# A minibinder against diaminobutyrate-2-oxoglutarate aminotransferase

Our target was diaminobutyrate-2-oxoglutarate aminotransferase from Pseudomonadota, possibly just one domain of it. The site combined helices and loops, with a hydrophobic patch bordered by charged residues. Every structure and binding outcome here was computed rather than measured.

The target sequence: MQSFADTDTINTTDTTDTMNTNNPPYTDDDYCAILKQVFEASFNVQIIGGAEEPFYQAPTKNTPAIIYYKANYPRSLLHEMAHYCLAGQKRRQLDDYGYWYAPCGRTAEQQQAFENVEARPQALEKAFCQHIGLPFCPSLDDFSGKQASETFVHALKKHHESMMTNPPPSAKKALQALSQCHVMLKQT

The starting binder, 63 residues long: MEVVPGVTEEDARALIRYAVERSGSRDVEEIARQVLVLLLFSEKYDADRTERVVRRLTREVLA

Backbone model:
């Protein structure tokens, strides 16, 4: 009898829970629609898909903040939302036109600095993914295909433990909003 | 010394150099703003101090 823990269907060297070989039964569009609904209900933001690269438009007197995520990718939406939740009030008033998302080479020192900045937001993104049953992989923004550094993986684990036990207020609010997604997804 | 938790002054200098390369700008306020987008997370950190440190480091890198 062949174990699902050791099947060709996952085809990965990373540790995974192969007992759960079925991927989510919902489409990317289903996830994005529900994520948009629950986050816009909880935060004064507008969430818009279809971007070629994600970006953030700060609020004005007449408009809410606008979070643009890539294509129809739920992880892009969650990634940007994690950054929003951790941003301080001064950061939320700054437009972010994707200077940091553009594909370009970084030196090793620049890449390490970027990873040190990204460990905390991506730990929250991981918590979001777990909350709704999506798989998580680190976003390195390095198109060479390199794996995350050991330093980044360690920092990610440390921050993730903190997010699960003592999330900051906006992160906690977002996690509470995501609790509604399981019910809504099952009804689709 | 950490500019914000997990990010040293050397990390911030590396980010500043990247922002200069990426944008081609040598305007201190413009470069500092790009870096601050990454570093101004959580109101519990002293945002005014963080801004002063990043501006100082930006001036040093561009000198």
């Amino acid at each position: 009898m062949q174990s699902f823990a050791d099947t060709d269907t996952i085809n990965t060297t990373d540790t995974t829970d192969t007992m759960n070989t079925n991927n989510p039964p919902y489409t990317d569009d289903d996830y994005c629609a529900i994520l948009k609904q629950v986050f816009e209900a909880s935060f004064n933001v507008q969430i818009i898909g279809g971007a070629e690269e994600p970006f953030y438009q700060a609020p004005t007197k007449n408009t809410p903040a606008i979070i643009y995520y890539k294509a129809n990718y739920p992880r892009s939406l969650l990634h940007e939302m994690a950054h929003y939740c951790l941003a301080g009030q001064k950061r939320r008033q700054l437009d972010d036109y994707g200077y940091w998302y553009a594909p370009c080479g970084r030196t090793a020192e620049q890449q390490q600095a970027f990873e040190n900045v990204e460990a905390r937001p991506q730990a929250l993104e991981k918590a979001f993914c777990q909350h709704i049953g999506l798989p998580f992989c680190p976003s390195l923004d390095d198109f060479s295909g390199k794996q995350a550094s050991e330093t980044f993986v360690h920092a990610l684990k440390k921050h993730h433990e903190s997010m699960m036990t003592n999330p900051p207020p906006s992160a906690k609010k977002a996690l509470q909003a995501l609790s509604q997604c399981h019910v809504m997804l099952k009804q689709t | 010394m950490e500019v914000v938790p997990g990010v040293t002054e050397e990390d911030a200098r590396a980010l500043i150099r990247y922002a200069v390369e990426r944008s081609g700008s040598r305007d201190v306020e413009e470069i500092a703003r790009q870096v601050l987008v990454l570093l101004l997370f959580s109101e519990k950190y002293d945002a005014d101090r963080t801004e002063r440190v990043v501006r100082r480091l930006t001036r040093e890198v561009l000198a």

Binder helix 1 lay against target W100, Q110 and A113, and helix 2 against target L94, Y99 and W100. The following loop reached target L86 and R120, while helix 3 met target K90. Each step modified the best design so far, the parent sequence, and its swaps were carried forward only if predicted binding improved.

## The helices and loop around target W100

We began with L15Y+L38K, which was predicted to impair binding severely. These leucines, on binder helices 1 and 2, had both rested against target W100, and the variant could not be placed reliably. Burying a lysine may have been costly, as may the tyrosine's bulk.

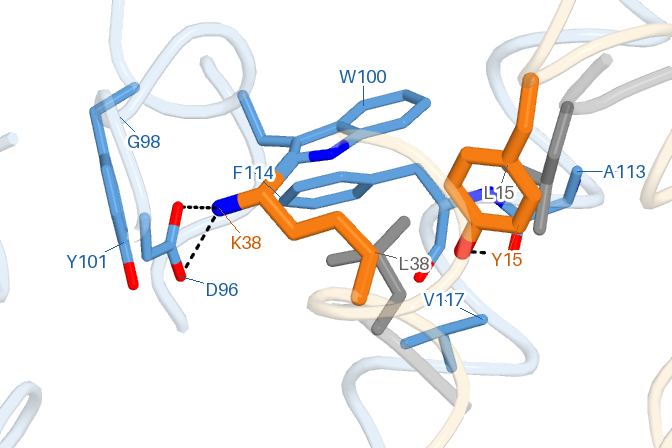
Binder swaps L15Y+L38K near target W100, A113 and V117, with old side chains gray, new ones orange and target residues blue. Throughout, dashed lines are the polar contacts of just the one model drawn; the description keeps to bonds found in a majority of the models.

Step 2, R17K+L38M, left predicted affinity about unchanged. Binder position 17, on helix 1, only grazed the target either way. The methionine kept the leucine's contacts with target W100 and V117 and added F114, suggesting room for another hydrophobic chain.

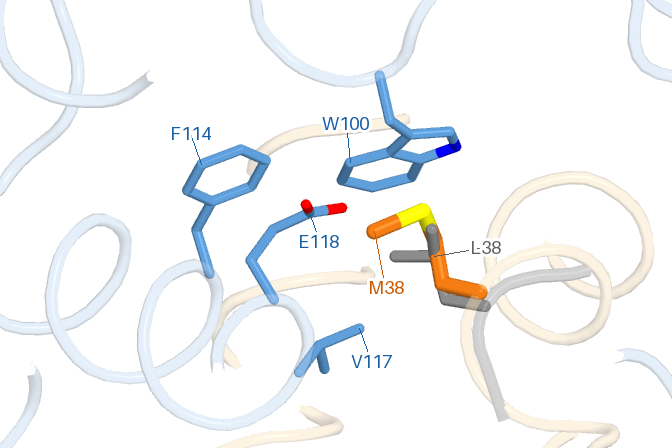
Binder swap L38M near target W100, F114 and V117.

L15W+F41L gave a far poorer predicted binder. Binder L15 had touched target W100 and A113, and binder F41, in the loop, target L86 and R120. No dependable arrangement emerged afterward, so we could not separate added bulk in the helix from a lost ring in the loop.

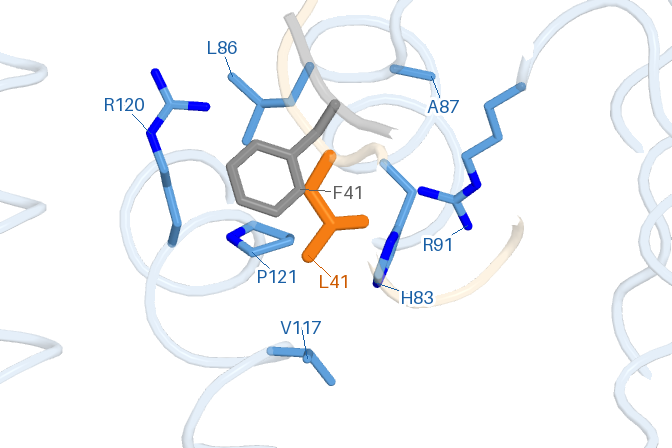
Binder swap F41L near target L86, R120 and P121.

Next, R22Y+L38D was expected to reduce affinity. Binder R22, on helix 1, had hydrogen-bonded to the backbone of target Y99, but the variant's placement was uncertain. As in step 1, a charge replaced the leucine beside target W100, a plausible but unisolated cause.

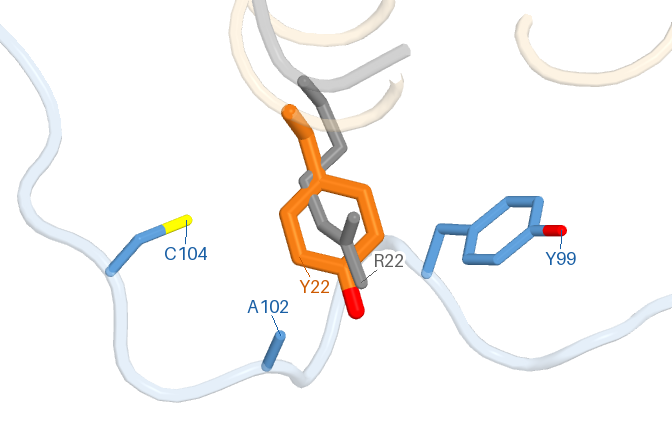
Binder swap R22Y near target Y99, A102 and C104.

## The edges near target N116 and G88

Step 5, D11N+E43R, was predicted to impair binding. On helix 1, binder D11 had hydrogen-bonded to target N116, while the binder's loop residue E43 lay against target G88. With both acids replaced, the modelled complex was too uncertain to interpret.

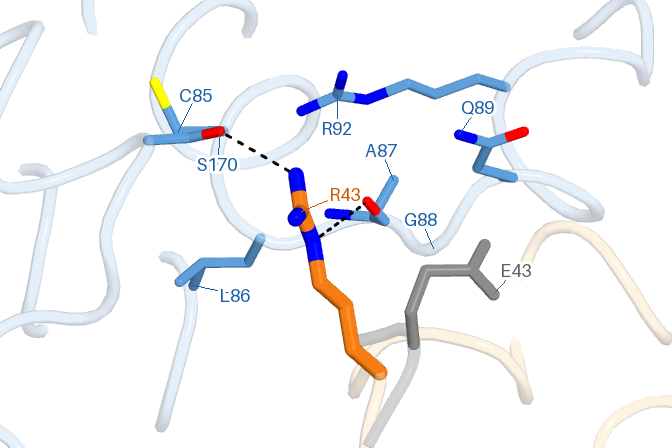
Binder swap E43R near target L86, G88 and Q89.

At the same positions, D11M+E43Y made no appreciable difference to predicted binding. The methionine gave up the bond to target N116 and lay against Q112 and A113. The tyrosine reached target P168 and formed a backbone hydrogen bond with L86. Gains may have offset losses.

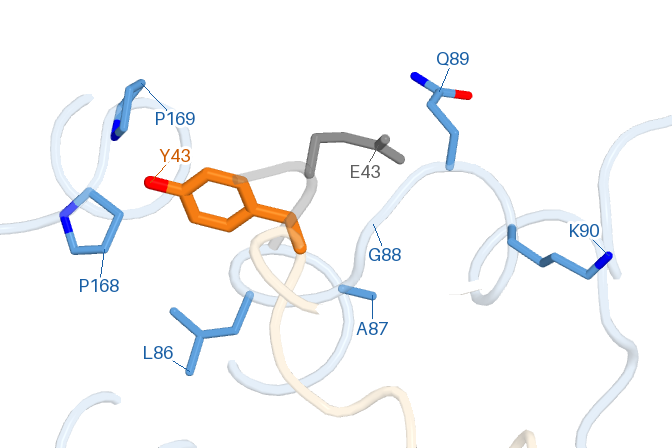
Binder swap E43Y near target L86, G88 and P168.

Q34M+E43R was expected to reduce affinity sharply. Binder Q34, on helix 2, had touched target Y99 and made a backbone hydrogen bond to W100. Like the earlier design containing E43R, this one had no credible docking position. Perhaps arginine was unwelcome near target K90, though it was never tested alone.

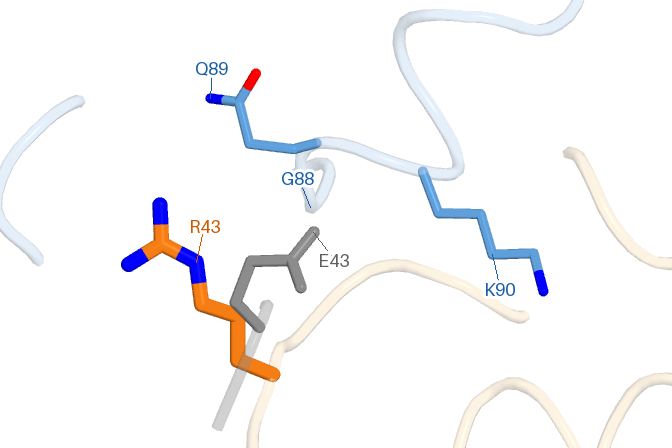
Binder swap E43R near target G88, Q89 and K90.

## The contacts at target F114 and R120

Step 8, Y18F+S42D, produced a better predicted binder and became the parent sequence. Without its hydroxyl, the ring on binder helix 1 kept target W100, R106 and Q110 and traded C104 for F114. In the loop, binder D42 retained the backbone bond to target L86 and added a salt bridge to R120. Either aromatic packing or charge pairing could have supplied the gain.

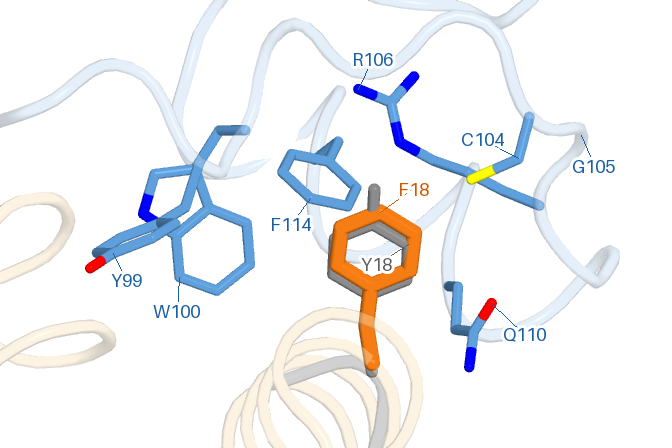
Binder swap Y18F near target W100, R106, Q110 and F114.

F18V alone was predicted to impair binding. Valine still touched target W100 and Q110 but fell short of R106 and F114, and binder E21 lost a hydrogen bond to target Q110. Spanning this patch apparently took a larger side chain.

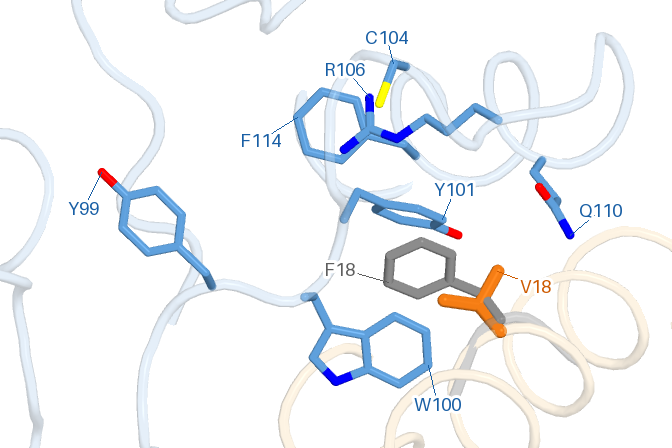
Binder swap F18V near target W100, R106 and F114.

## Along binder helices 1 and 2

With D11W+Q34M, we obtained a much poorer predicted binder. The tryptophan lay against target Q112, A113 and N116 without the aspartate's hydrogen bond, and the methionine merely brushed target W100. Binder V7 also lost target N116 and V117, while binder E10 approached the like-charged target E109. The cost could not be assigned to one swap.

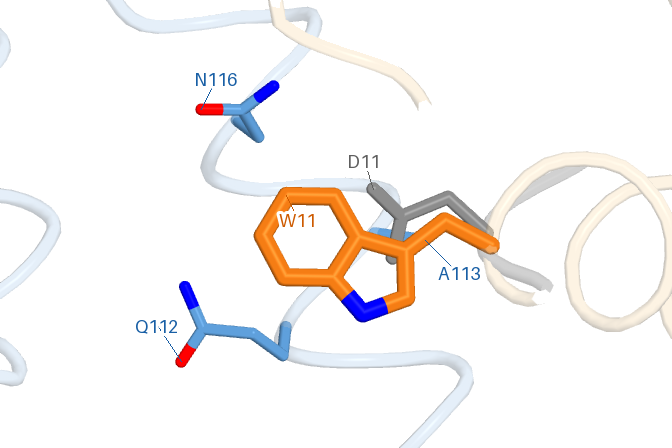
Binder swap D11W near target Q112, A113 and N116.

Step 11, R33V+Y45R, was expected to reduce affinity greatly. Binder position 33, on helix 2, still touched target L94, and loop position 45 lost only a glancing contact with target R120. Elsewhere, hydrogen bonds appeared while binder V7 and F18 each lost some packing. These mixed changes did not readily explain so large a drop.

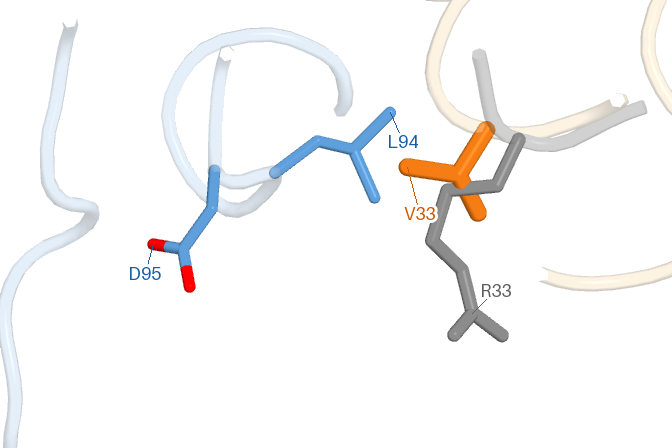
Binder swap R33V near target L94 and D95.

The single swap D11E gave a poorer predicted binder. Glutamate preserved both the packing against target A113 and the bond to N116, yet binder V7 lost target N116 and V117. The extra methylene may have nudged that end of the binder away.

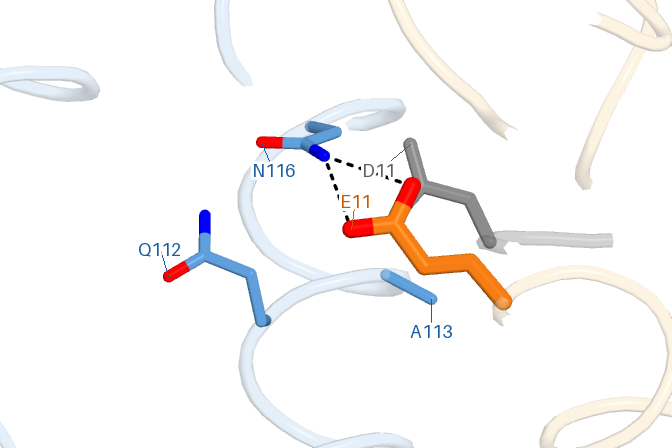
Binder swap D11E near target Q112, A113 and N116.

L15F was predicted to impair binding severely. The ring kept the leucine's contacts with target W100, A113 and F114 and even added V117. However, binder V7 came away from the target, and binder D11 lost its bond to target N116. All three aromatics tried here appeared in far poorer predicted binders, so a ring probably wedged neighboring contacts apart.

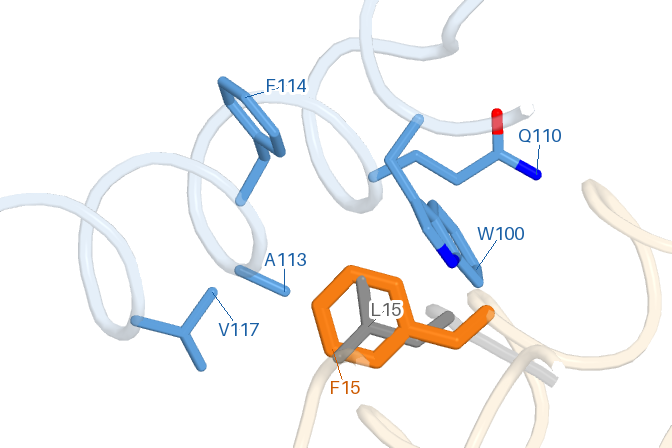
Binder swap L15F near target W100, A113, F114 and V117.

## The target's Y99 loop and binder helix 3

Step 14, Q34F+A47W, was expected to reduce affinity. The phenylalanine lay against target Y99 and W100, but the backbone hydrogen bond to W100 disappeared. On binder helix 3, tryptophan covered target K90 and R91, where alanine had only skimmed K90. The contacts offered no clear explanation.

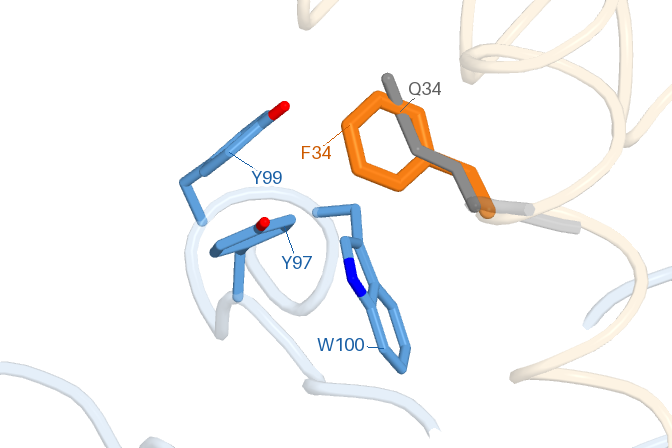
Binder swap Q34F near target Y97, Y99 and W100.

S23T+Q34R was expected to enhance affinity, and both swaps joined the parent sequence. Binder position 23, on helix 1, made no consistent contact in this comparison. Binder R34 exchanged the glutamine's contacts for packing against target Y97, and binder L40 gained a backbone hydrogen bond to target R91. Arginine often lies favorably against aromatic rings, though the threonine may also have contributed.

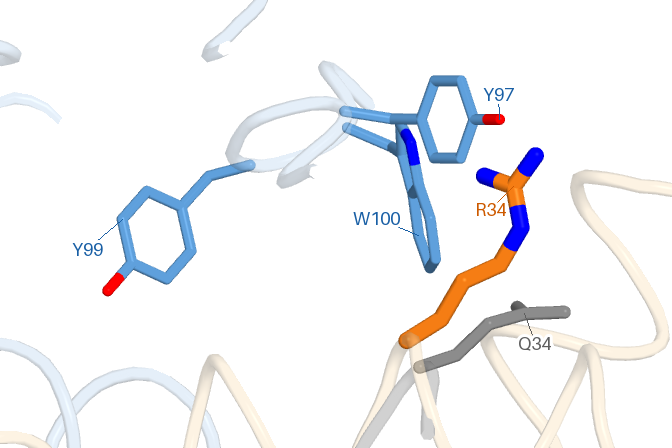
Binder swap Q34R near target Y97, Y99 and W100.

T50V was predicted to improve binding and was carried forward. Neither side chain, on binder helix 3, made lasting contact with the target. Binder V7 regained target V117, while binder L38 lost target Y99. Any benefit was presumably indirect, perhaps through the binder's own packing.

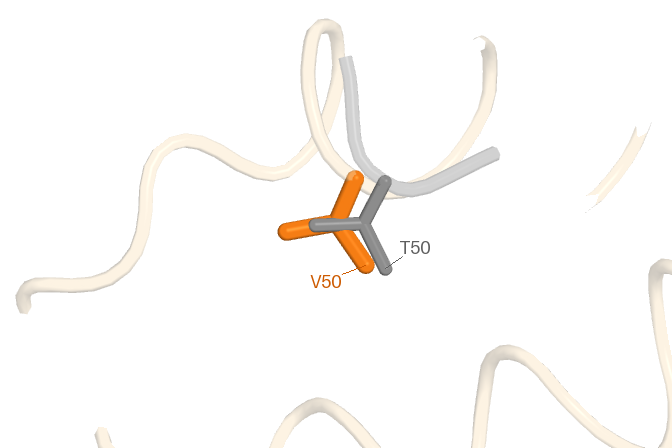
Binder swap T50V, with no target residue near enough to draw.

Step 17, R22V, left predicted affinity essentially unchanged, so the parent sequence stayed. Valine lost the arginine's hydrogen bond to the backbone of target Y99 and formed no steady replacement, suggesting that this bond contributed little.

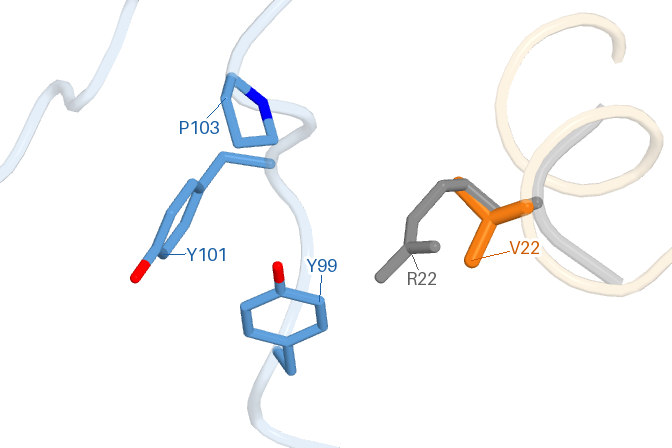
Binder swap R22V near target Y99, Y101 and P103.

## The whole interface

The best design carried Y18F+S23T+Q34R+S42D+T50V. It was a far better predicted binder than the start, with a confidently modelled interface in which binder T23 and R34 both touched target Y99.

Its sequence: MEVVPGVTEEDARALIRFAVERTGSRDVEEIARRVLVLLLFDEKYDADRVERVVRRLTREVLA

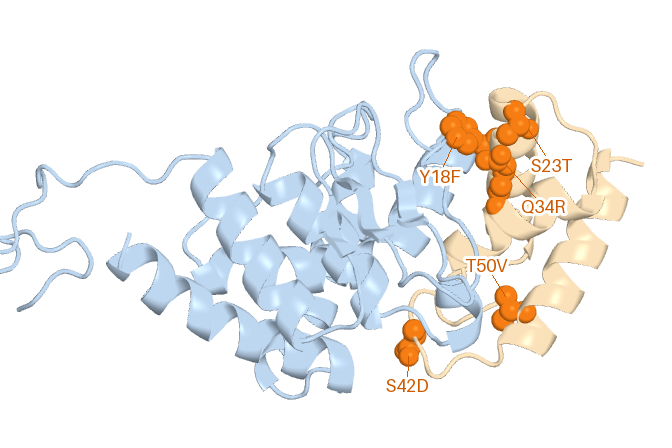
The final complex, with the target pale blue, the binder pale orange and side chains that differ from the start as orange spheres.

So what did this target want? Against target W100 and F114, the predictions favored hydrophobic side chains of fitting size: leucine at binder position 15, phenylalanine at 18, and leucine or methionine at 38. In the binder's loop, they favored F41 and D42 beside target R120. Around this center, the preferred design had binder D11 at target N116, binder R34 at target Y97, binder D48 and E51 paired with target K90, and valine at binder position 50.

The predictions argued against aromatics at binder position 15, shrinking 18 to valine and lengthening 11 to glutamate. Less directly, from paired swaps, they disfavored a charge at 38 and arginine at 43. They also favored preserving neighboring contacts, such as those of binder V7, over gaining packing through a bulkier side chain.